Variants of a nanobody designed against ribosomal protein bL21c

The target is large ribosomal subunit protein bL21c from Rhodymeniophycidae.

Target sequence: MTYAVLDVSGTQIIVESGKFYDVNHLNANPGDIVHLNRVLFLKGDDNYLVGKPCINSVHVKAIILKHFNNNKVTVFKFKRKKNSRLKKGHRQKLTRIFIQDIIS

Starting nanobody, numbered sequentially and not by an antibody scheme: QWQLVESGGGLVQAGGSLRLSCTASGFTLSTFYVGWYRQTAGNEREWVAFILSDGTIYYADSVKGRFTISRDNAKNTVYLQMNSLKPEDTAVYYCATYDYDRLDLHSWGQGTPVTVSS

Computed backbone of the complex, before any changes:
């Protein structure tokens, strides 16, 4: 089984070719093919590569599918202050990607 | 219970054509991402093509220009038209559905074998 560990949008994810993932927002348009080059680890059939911190010879080809917001935000405490303008809610911006190929 | 059934595989000479079908029962295909994958003996499955719920289509580079994915919502079926077949296209072909909300692979078919002779 071949997989890679990517650093995408400040988050590390484990990816395989032919699968979908939601990551923190990427500045790209739906339909774009992007090359994700922050590869930290690559597991092949018989070997592996470890980045220092990234593996320069490997990148991941991905398709940007859509952008959307995560609807849930946890507000564990809300104190009412006189004249407070505190707002509940924070939407996490996400981007759905499809992993086309892991190119080494 | 929901099922996916692939059909249309067989033996064909290089340069020939086949059309694979993936029919769903128990659920509506058009609300899922639907993909075709293939597997040769001793190897991992590789993706071939997929169609999104909105009809957008993507192909693997190795099949681009030769294979065409399409969907017939009235028949709850996704097709893979395979033209200009090569011996390296020999594999068991699977269709799969992905729930775009959970990003999980939810179902596989049983597979339909394709053999391309030289």
């Amino acid at each position: 089984m071949t997989y890679a560990v990517l650093d995408v949008s400040g988050t590390q994810i484990i990816v395989e070719s032919g699968k979908f993932y939601d990551v923190n927002h990427l500045n790209a348009n739906p339909g774009d093919i992007v090359h994700l080059n922050r590869v930290l680890f690559l597991k092949g059939d018989d070997n592996y590569l470890v980045g220092k911190p990234c593996i320069n010879s490997v990148h991941v080809k991905a398709i940007i599918l859509k952008h959307f917001n995560n609807n849930k935000v946890t507000v564990f405490k809300f104190k009412r202050k006189k004249n407070s303008r505190l707002k509940k809610g924070h939407r996490q911006k996400l981007t759905r990607i499809f992993i086309q190929d892991i190119i080494s | 219970q929901w099922q996916l059934v692939e059909s249309g595989g067989g033996l064909v000479q290089a340069g020939g054509s086949l059309r694979l079908s993936c029919t769903a029962s128990g659920f509506t295909l058009s609300t899922f991402y639907v993909g075709w994958y293939r597997q040769t003996a001793g190897n991992e499955r590789e993706w071939v093509a997929f169609i999104l719920s909105d009809g957008t289509i993507y192909y693997a580079d190795s099949v681009k220009g030769r294979f065409t994915i399409s969907r017939d919502n009235a028949k709850n079926t996704v097709y893979l038209q395979m033209n200009s077949l090569k011996p390296e296209d020999t594999a068991v072909y699977y269709c799969a559905t992905y729930d775009y909300d959970r990003l999980d692979l939810h179902s596989w078919g049983q597979g339909t074998p394709v053999t391309v002779s030289s």

All structures and mutation effects described here are computed, and none is measured experimentally.

Trial 1 makes F50Y and L103E in the binder, and the computed result is weaker binding than the starting design. Beforehand, F50 in CDR2 rests against target F20 and F98, and L103 in CDR3 against target F20, Y21 and R96. The variant cannot be placed on the target with confidence, so its contacts are unknown. Both mutations bring polar groups toward aromatic side chains, which may be unfavorable, but their effects cannot be separated. The starting design is retained.

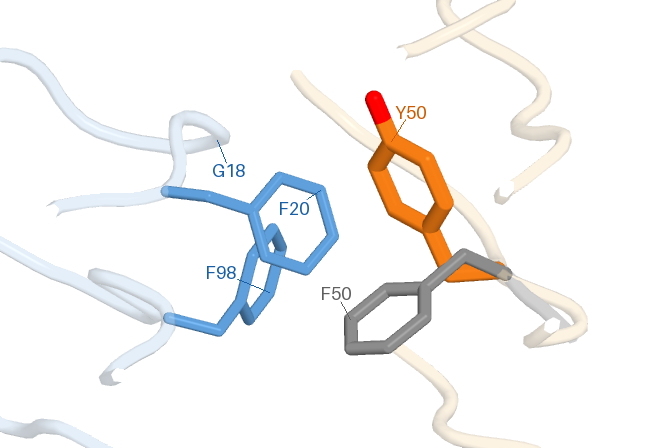
Binder mutation F50Y with target G18, F20 and F98, showing the old side chain in gray, the new one in orange and target residues in blue. These views use one predicted model apiece and draw its polar contacts as dashes; the text goes by what most predictions agree on, which may be fewer bonds.

In trial 2, the F50V and L103A variant is expected to bind more strongly than the starting design. Binder V50 still reaches target F20 and F98, while A103 has no stable contact. Elsewhere, binder L52 comes against target F20, and framework E44 gains a hydrogen bond to target T2. Smaller nonpolar side chains may let the binder settle more comfortably around target F20. Both mutations are carried forward.

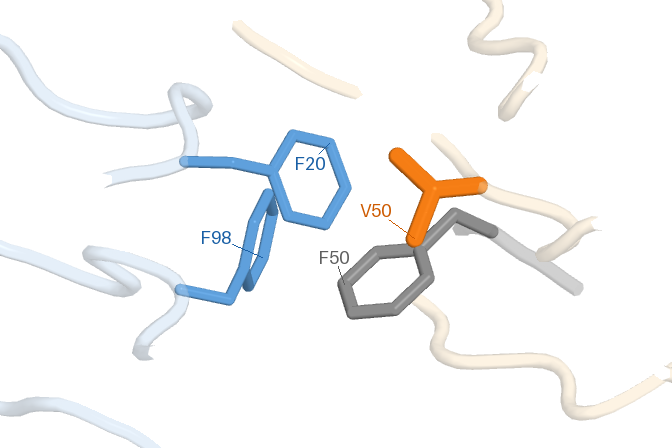
Binder mutation F50V with target F20 and F98.

In trial 3, V50H and Y98I are predicted to make the nanobody bind far worse than the best design so far. Binder V50 lies against target F20 and F98, and Y98 in CDR3 also touches F20. No reliable binding mode remains after the change. A polar imidazole at position 50 and the loss of a ring at position 98 could each disturb the packing around target F20. Neither is kept.

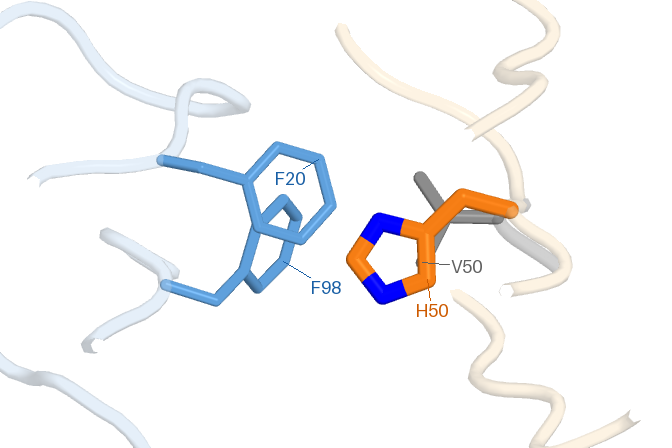
Binder mutation V50H, overlaid on the earlier design's pose, with target F20 and F98.

Trial 4 combines Y33R, Y98A and Y100F, for which much weaker binding is computed. In the best design so far, Y33 in CDR1 contacts target F20 and R96 and hydrogen bonds to R96. Binder Y98 touches target F20, and Y100 in CDR3 lies against target D22 and R96. The variant's placement is uncertain. Arginine could repel target R96, alanine removes a ring beside F20, and phenylalanine drops a hydroxyl, but none can be singled out. All three are discarded.

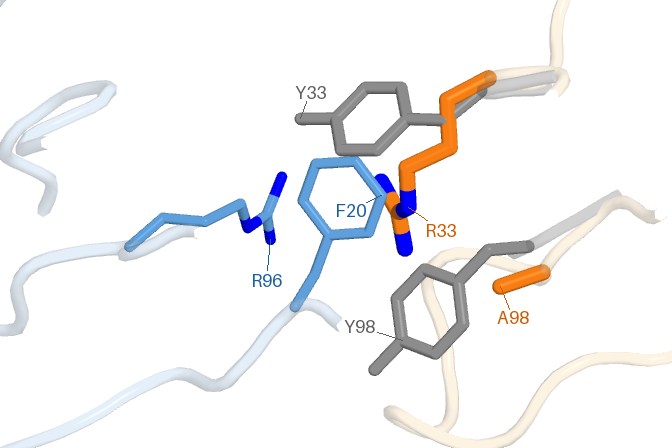
Binder mutations Y33R and Y98A, overlaid on the earlier design's pose, with target F20 and R96.

The Y33D and Y58K variant of trial 5 is expected to bind far more weakly than the best design so far. It removes the binder ring that meets target F20 and R96, along with the CDR2 tyrosine that covers target I63 and L65, and yields no dependable complex. Charged side chains are probably poor partners for the nonpolar parts of these surfaces. The pair is not kept.

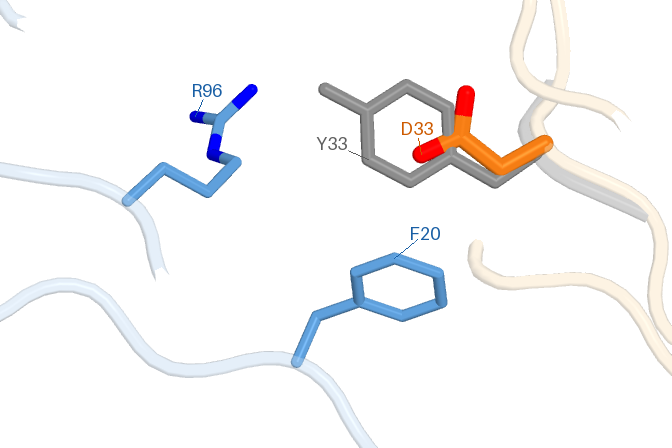
Binder mutation Y33D, overlaid on the earlier design's pose, with target F20 and R96.

In trial 6, Y58D and Y100L are predicted to make binding far worse, and both are dropped. The original tyrosines contact target I63 and L65 from position 58 and target D22 and R96 from position 100. Their replacements cannot be located reliably. A carboxylate beside two aliphatic side chains is a plausible liability, although the leucine may also contribute.

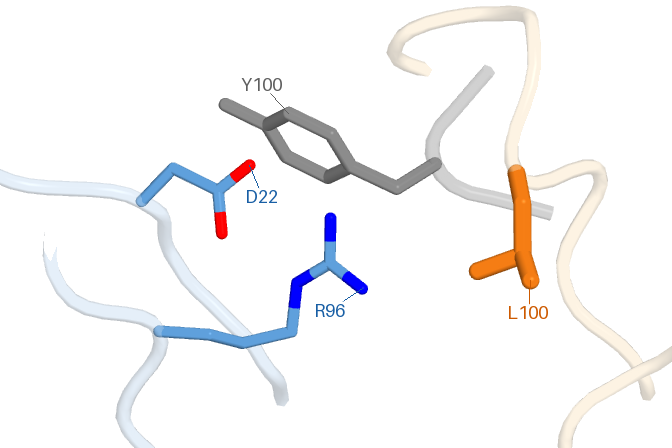
Binder mutation Y100L, overlaid on the earlier design's pose, with target D22 and R96.

Trial 7 tests Y58S and Y100N, and the computation gives weaker binding than the best design so far. Binder S58 trades the packing against target I63 and L65 for a hydrogen bond to target Q100. Binder N100 gives up the packing against target D22 and R96 and forms a backbone hydrogen bond to R96. Nearby, the backbone of binder D101 also bonds to R96, and binder A103 meets target F20 and R96. These gains apparently do not make up for the two lost rings, and neither mutation is kept.

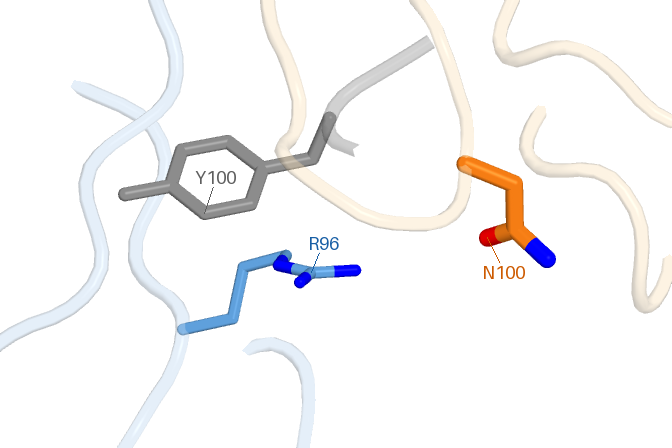
Binder mutation Y100N with target R96, the earlier binder overlaid on the new pose.

The Y58G variant of trial 8 is expected to show much weaker binding and is set aside. Glycine leaves no side chain to cover target I63 and L65, and the binder has no well-defined position. This single mutation shows that Y58 matters in the model, probably through its nonpolar contact, though glycine may also loosen the local backbone.

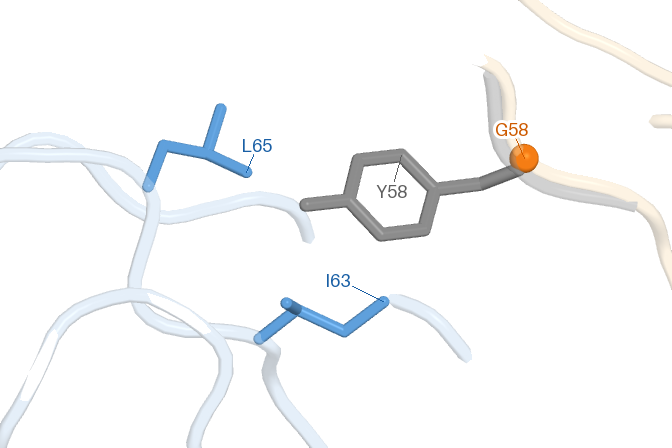
Binder mutation Y58G, overlaid on the earlier design's pose, with target I63 and L65.

In trial 9, Y98N is predicted to make the nanobody bind far worse, so Y98 stays. The tyrosine leans on target F20, whereas the asparagine variant gives no trustworthy arrangement. A short polar amide probably cannot replace the broad surface that an aromatic ring offers to a phenylalanine.

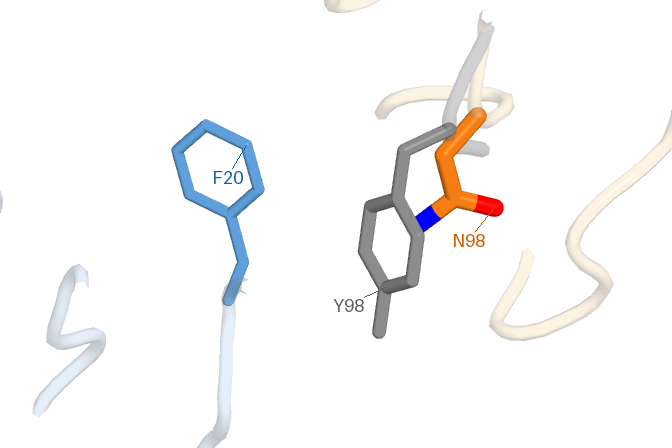
Binder mutation Y98N, overlaid on the earlier design's pose, with target F20.

Trial 10 makes V50T, and computed binding is much weaker than for the best design so far. Binder V50 sits against target F20 and F98, while the threonine variant cannot be confidently positioned. Threonine has nearly the shape of valine, with a hydroxyl in place of one methyl group, so the result suggests that polarity is poorly tolerated beside these two rings. Valine is retained.

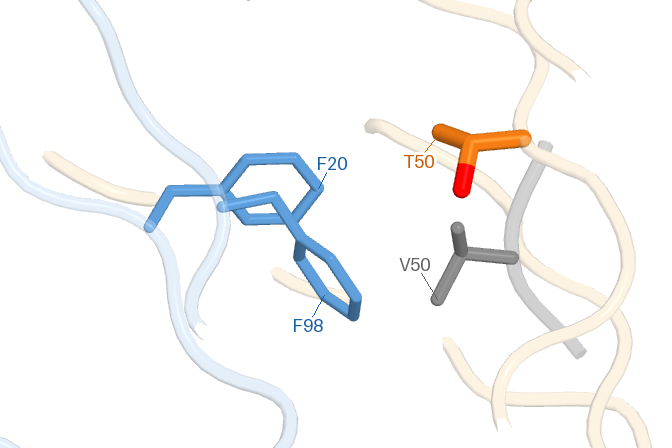
Binder mutation V50T with target F20 and F98.

In trial 11, the Y100D variant is expected to bind more strongly than the best design so far. Where the tyrosine lies against target D22 and R96, the aspartate forms salt bridges with target K66 and R96 and a backbone hydrogen bond to R96. Binder D101 adds its own backbone bond to R96, and binder A103 comes against target F20 and R96. The same backbone bonds and A103 contacts appear with N100 in trial 7, so the salt bridges are a likely source of the gain, although Y58S clouds that comparison. Y100D is carried forward.

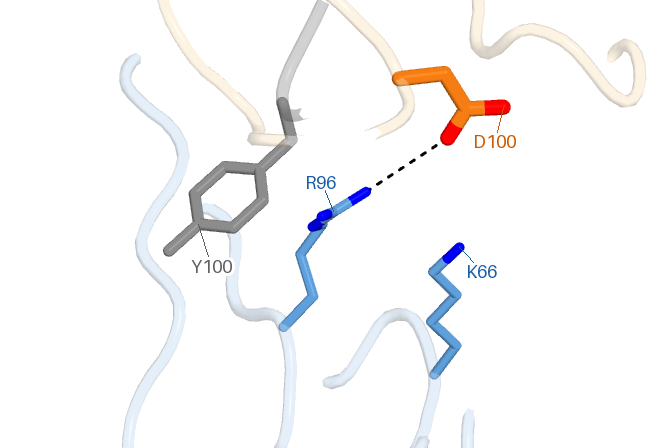
Binder mutation Y100D with target K66 and R96, the earlier binder overlaid on the new pose.

In trial 12, Y33S is predicted to make this updated design bind far worse and is not kept. Binder Y33 both touches target F20 and R96 and hydrogen bonds to R96, and without it no convincing complex emerges. Serine retains a hydroxyl but is probably too short to deliver it to the same place, and it offers little surface for packing.

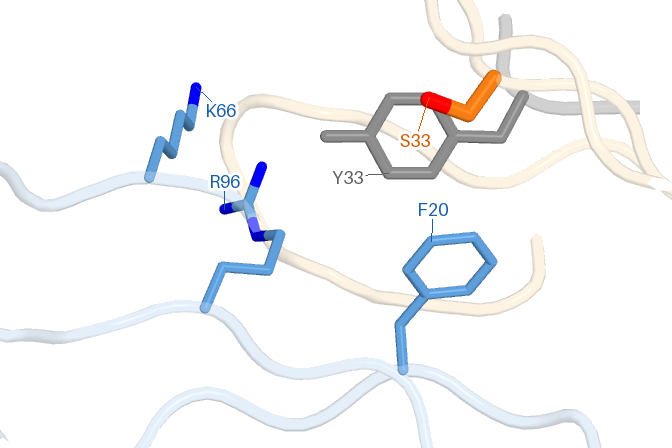
Binder mutation Y33S with target F20, K66 and R96.

Trial 13 makes D101E in the binder's CDR3, and computed binding is essentially unaltered. Aspartate and glutamate both hydrogen bond to target R96 through the backbone, which would explain why an extra methylene group in the side chain matters little. The best design so far keeps D101.

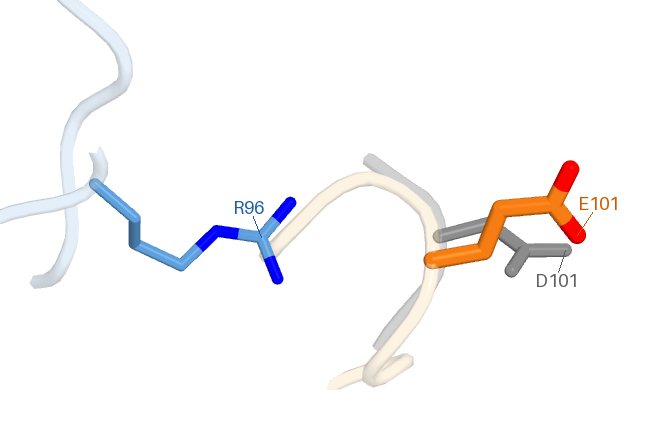
Binder mutation D101E with target R96.

The V50Y, D100E and D101W variant of trial 14 is expected to bind more weakly than the best design so far. Binder Y50 maintains contact with target F20 and F98. Binder E100 keeps the salt bridge to target R96 but loses both the bridge to K66 and the backbone hydrogen bond. Binder W101 gives up the backbone bond to R96 and finds no lasting partner, and A103 leaves target F20 and R96, although binder E44 gains a hydrogen bond to the backbone of target M1. A looser fit of CDR3 may account for the decline, but no single mutation can be blamed, and none is kept.

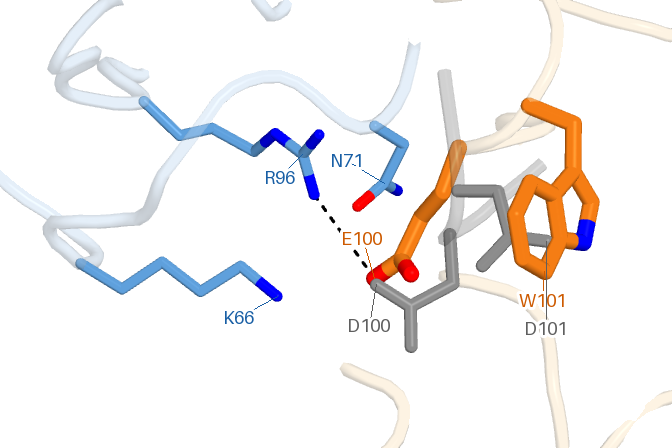
Binder mutations D100E and D101W with target K66, N71 and R96.

In trial 15, Y33D alone is predicted to make binding far worse. The tyrosine that engages target F20 and R96 is gone, and the variant's contacts cannot be assigned. An acid near target R96 is favorable at binder position 100, but position 33 appears to need the ring and its reach, as the serine variant also suggests. Y33 is retained.

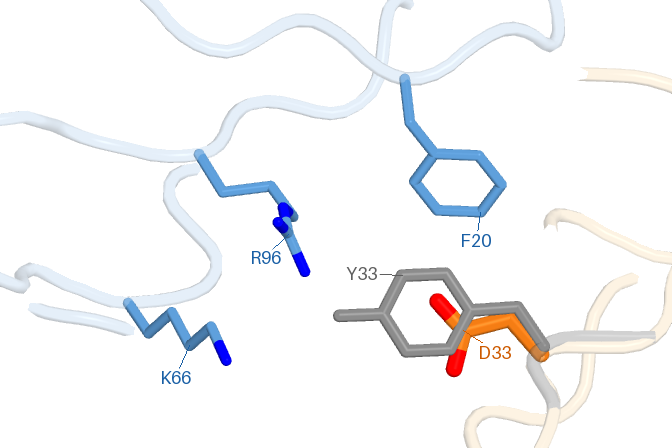
Binder mutation Y33D, overlaid on the earlier design's pose, with target F20, K66 and R96.

Trial 16 combines V50F, Y98W and R102N, and the computed result is tighter binding than the best design so far. Binder F50 reaches target L65 as well as F20 and F98, while binder L52 loses its contact with F20. The larger ring of binder W98 spans target K19 and F20. Position 102 in CDR3 only grazes target D22 and R96, whether arginine or asparagine. Broader aromatic packing may help, as may removing a positive charge near target R96, but the contributions are not isolated. All three mutations are carried forward.

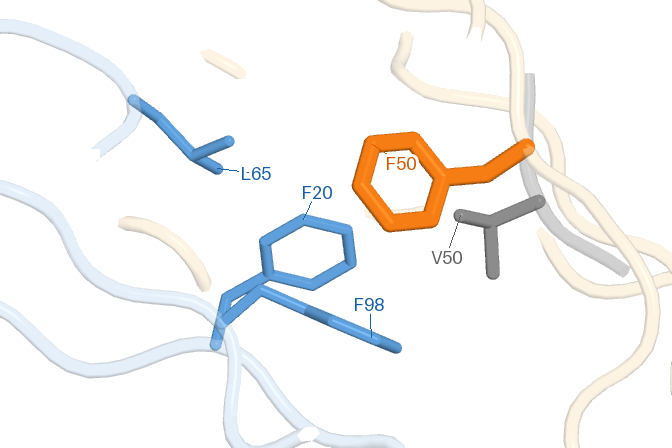
Binder mutation V50F with target F20, L65 and F98.

In trial 17, the F50V and S53T variant is expected to bind more strongly than the best design so far. Binder V50 releases target L65 but holds F20 and F98, and binder L52 returns to F20. Position 53 in CDR2 has no persistent target contact as either serine or threonine. In the framework, W47 gains packing and a hydrogen bond with target S17, while D61 loses its salt bridge to target K61. As in trial 2, valine may leave room for L52, whereas the contacts do not explain any part played by T53. Both mutations are kept.

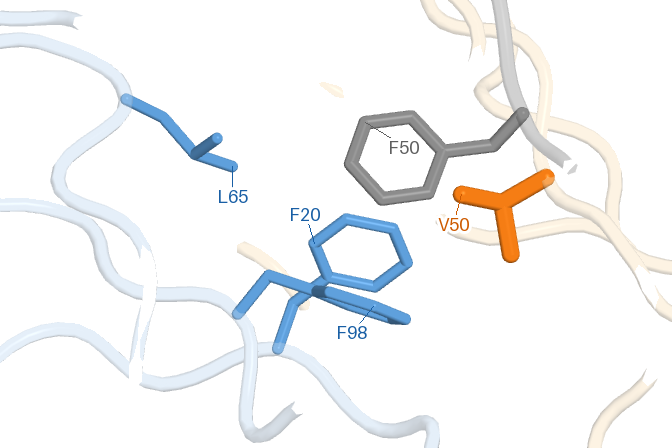
Binder mutation F50V with target F20, L65 and F98.

The best design overall is that of trial 17. It differs from the start by F50V, S53T, Y98W, Y100D, R102N and L103A, has a confidently modelled interface, and is predicted to bind far better than the starting design.

Final sequence: QWQLVESGGGLVQAGGSLRLSCTASGFTLSTFYVGWYRQTAGNEREWVAVILTDGTIYYADSVKGRFTISRDNAKNTVYLQMNSLKPEDTAVYYCATWDDDNADLHSWGQGTPVTVSS

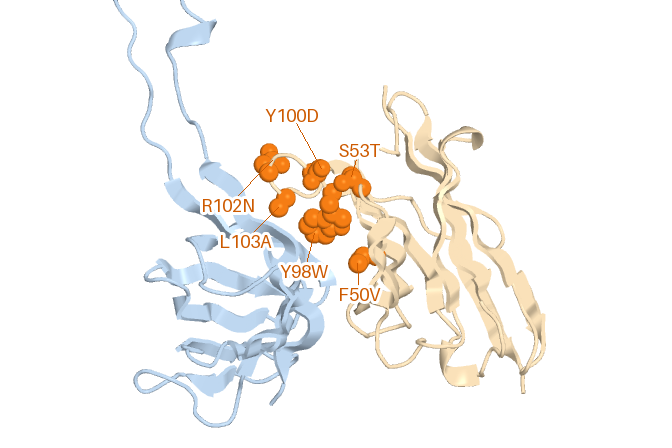
The whole final complex, with the target in pale blue, the binder in pale orange and side chains that differ from the start as orange spheres.

The predictions favor a binder that surrounds target F20 and its nonpolar neighbors with aromatic and aliphatic side chains. That means tyrosine at binder position 33 against target F20 and R96, tyrosine at 58 over target I63 and L65, and an aromatic ring at 98, where tryptophan also reaches target K19. Position 50 suits a nonpolar residue facing target F20 and F98, and valine there goes with additional packing by binder L52. At position 100, aspartate is favored, pairing with target K66 and R96, while the backbone of binder residues 100 and 101 and the small A103 also engage R96. Framework Y37, E44 and W47 complete the modelled interface around target T2, S17, G18, F98 and Q100, though no trial tests them. The predictions disfavor small or polar replacements for the rings at binder positions 33, 58 and 98, and even a modest increase in polarity at position 50.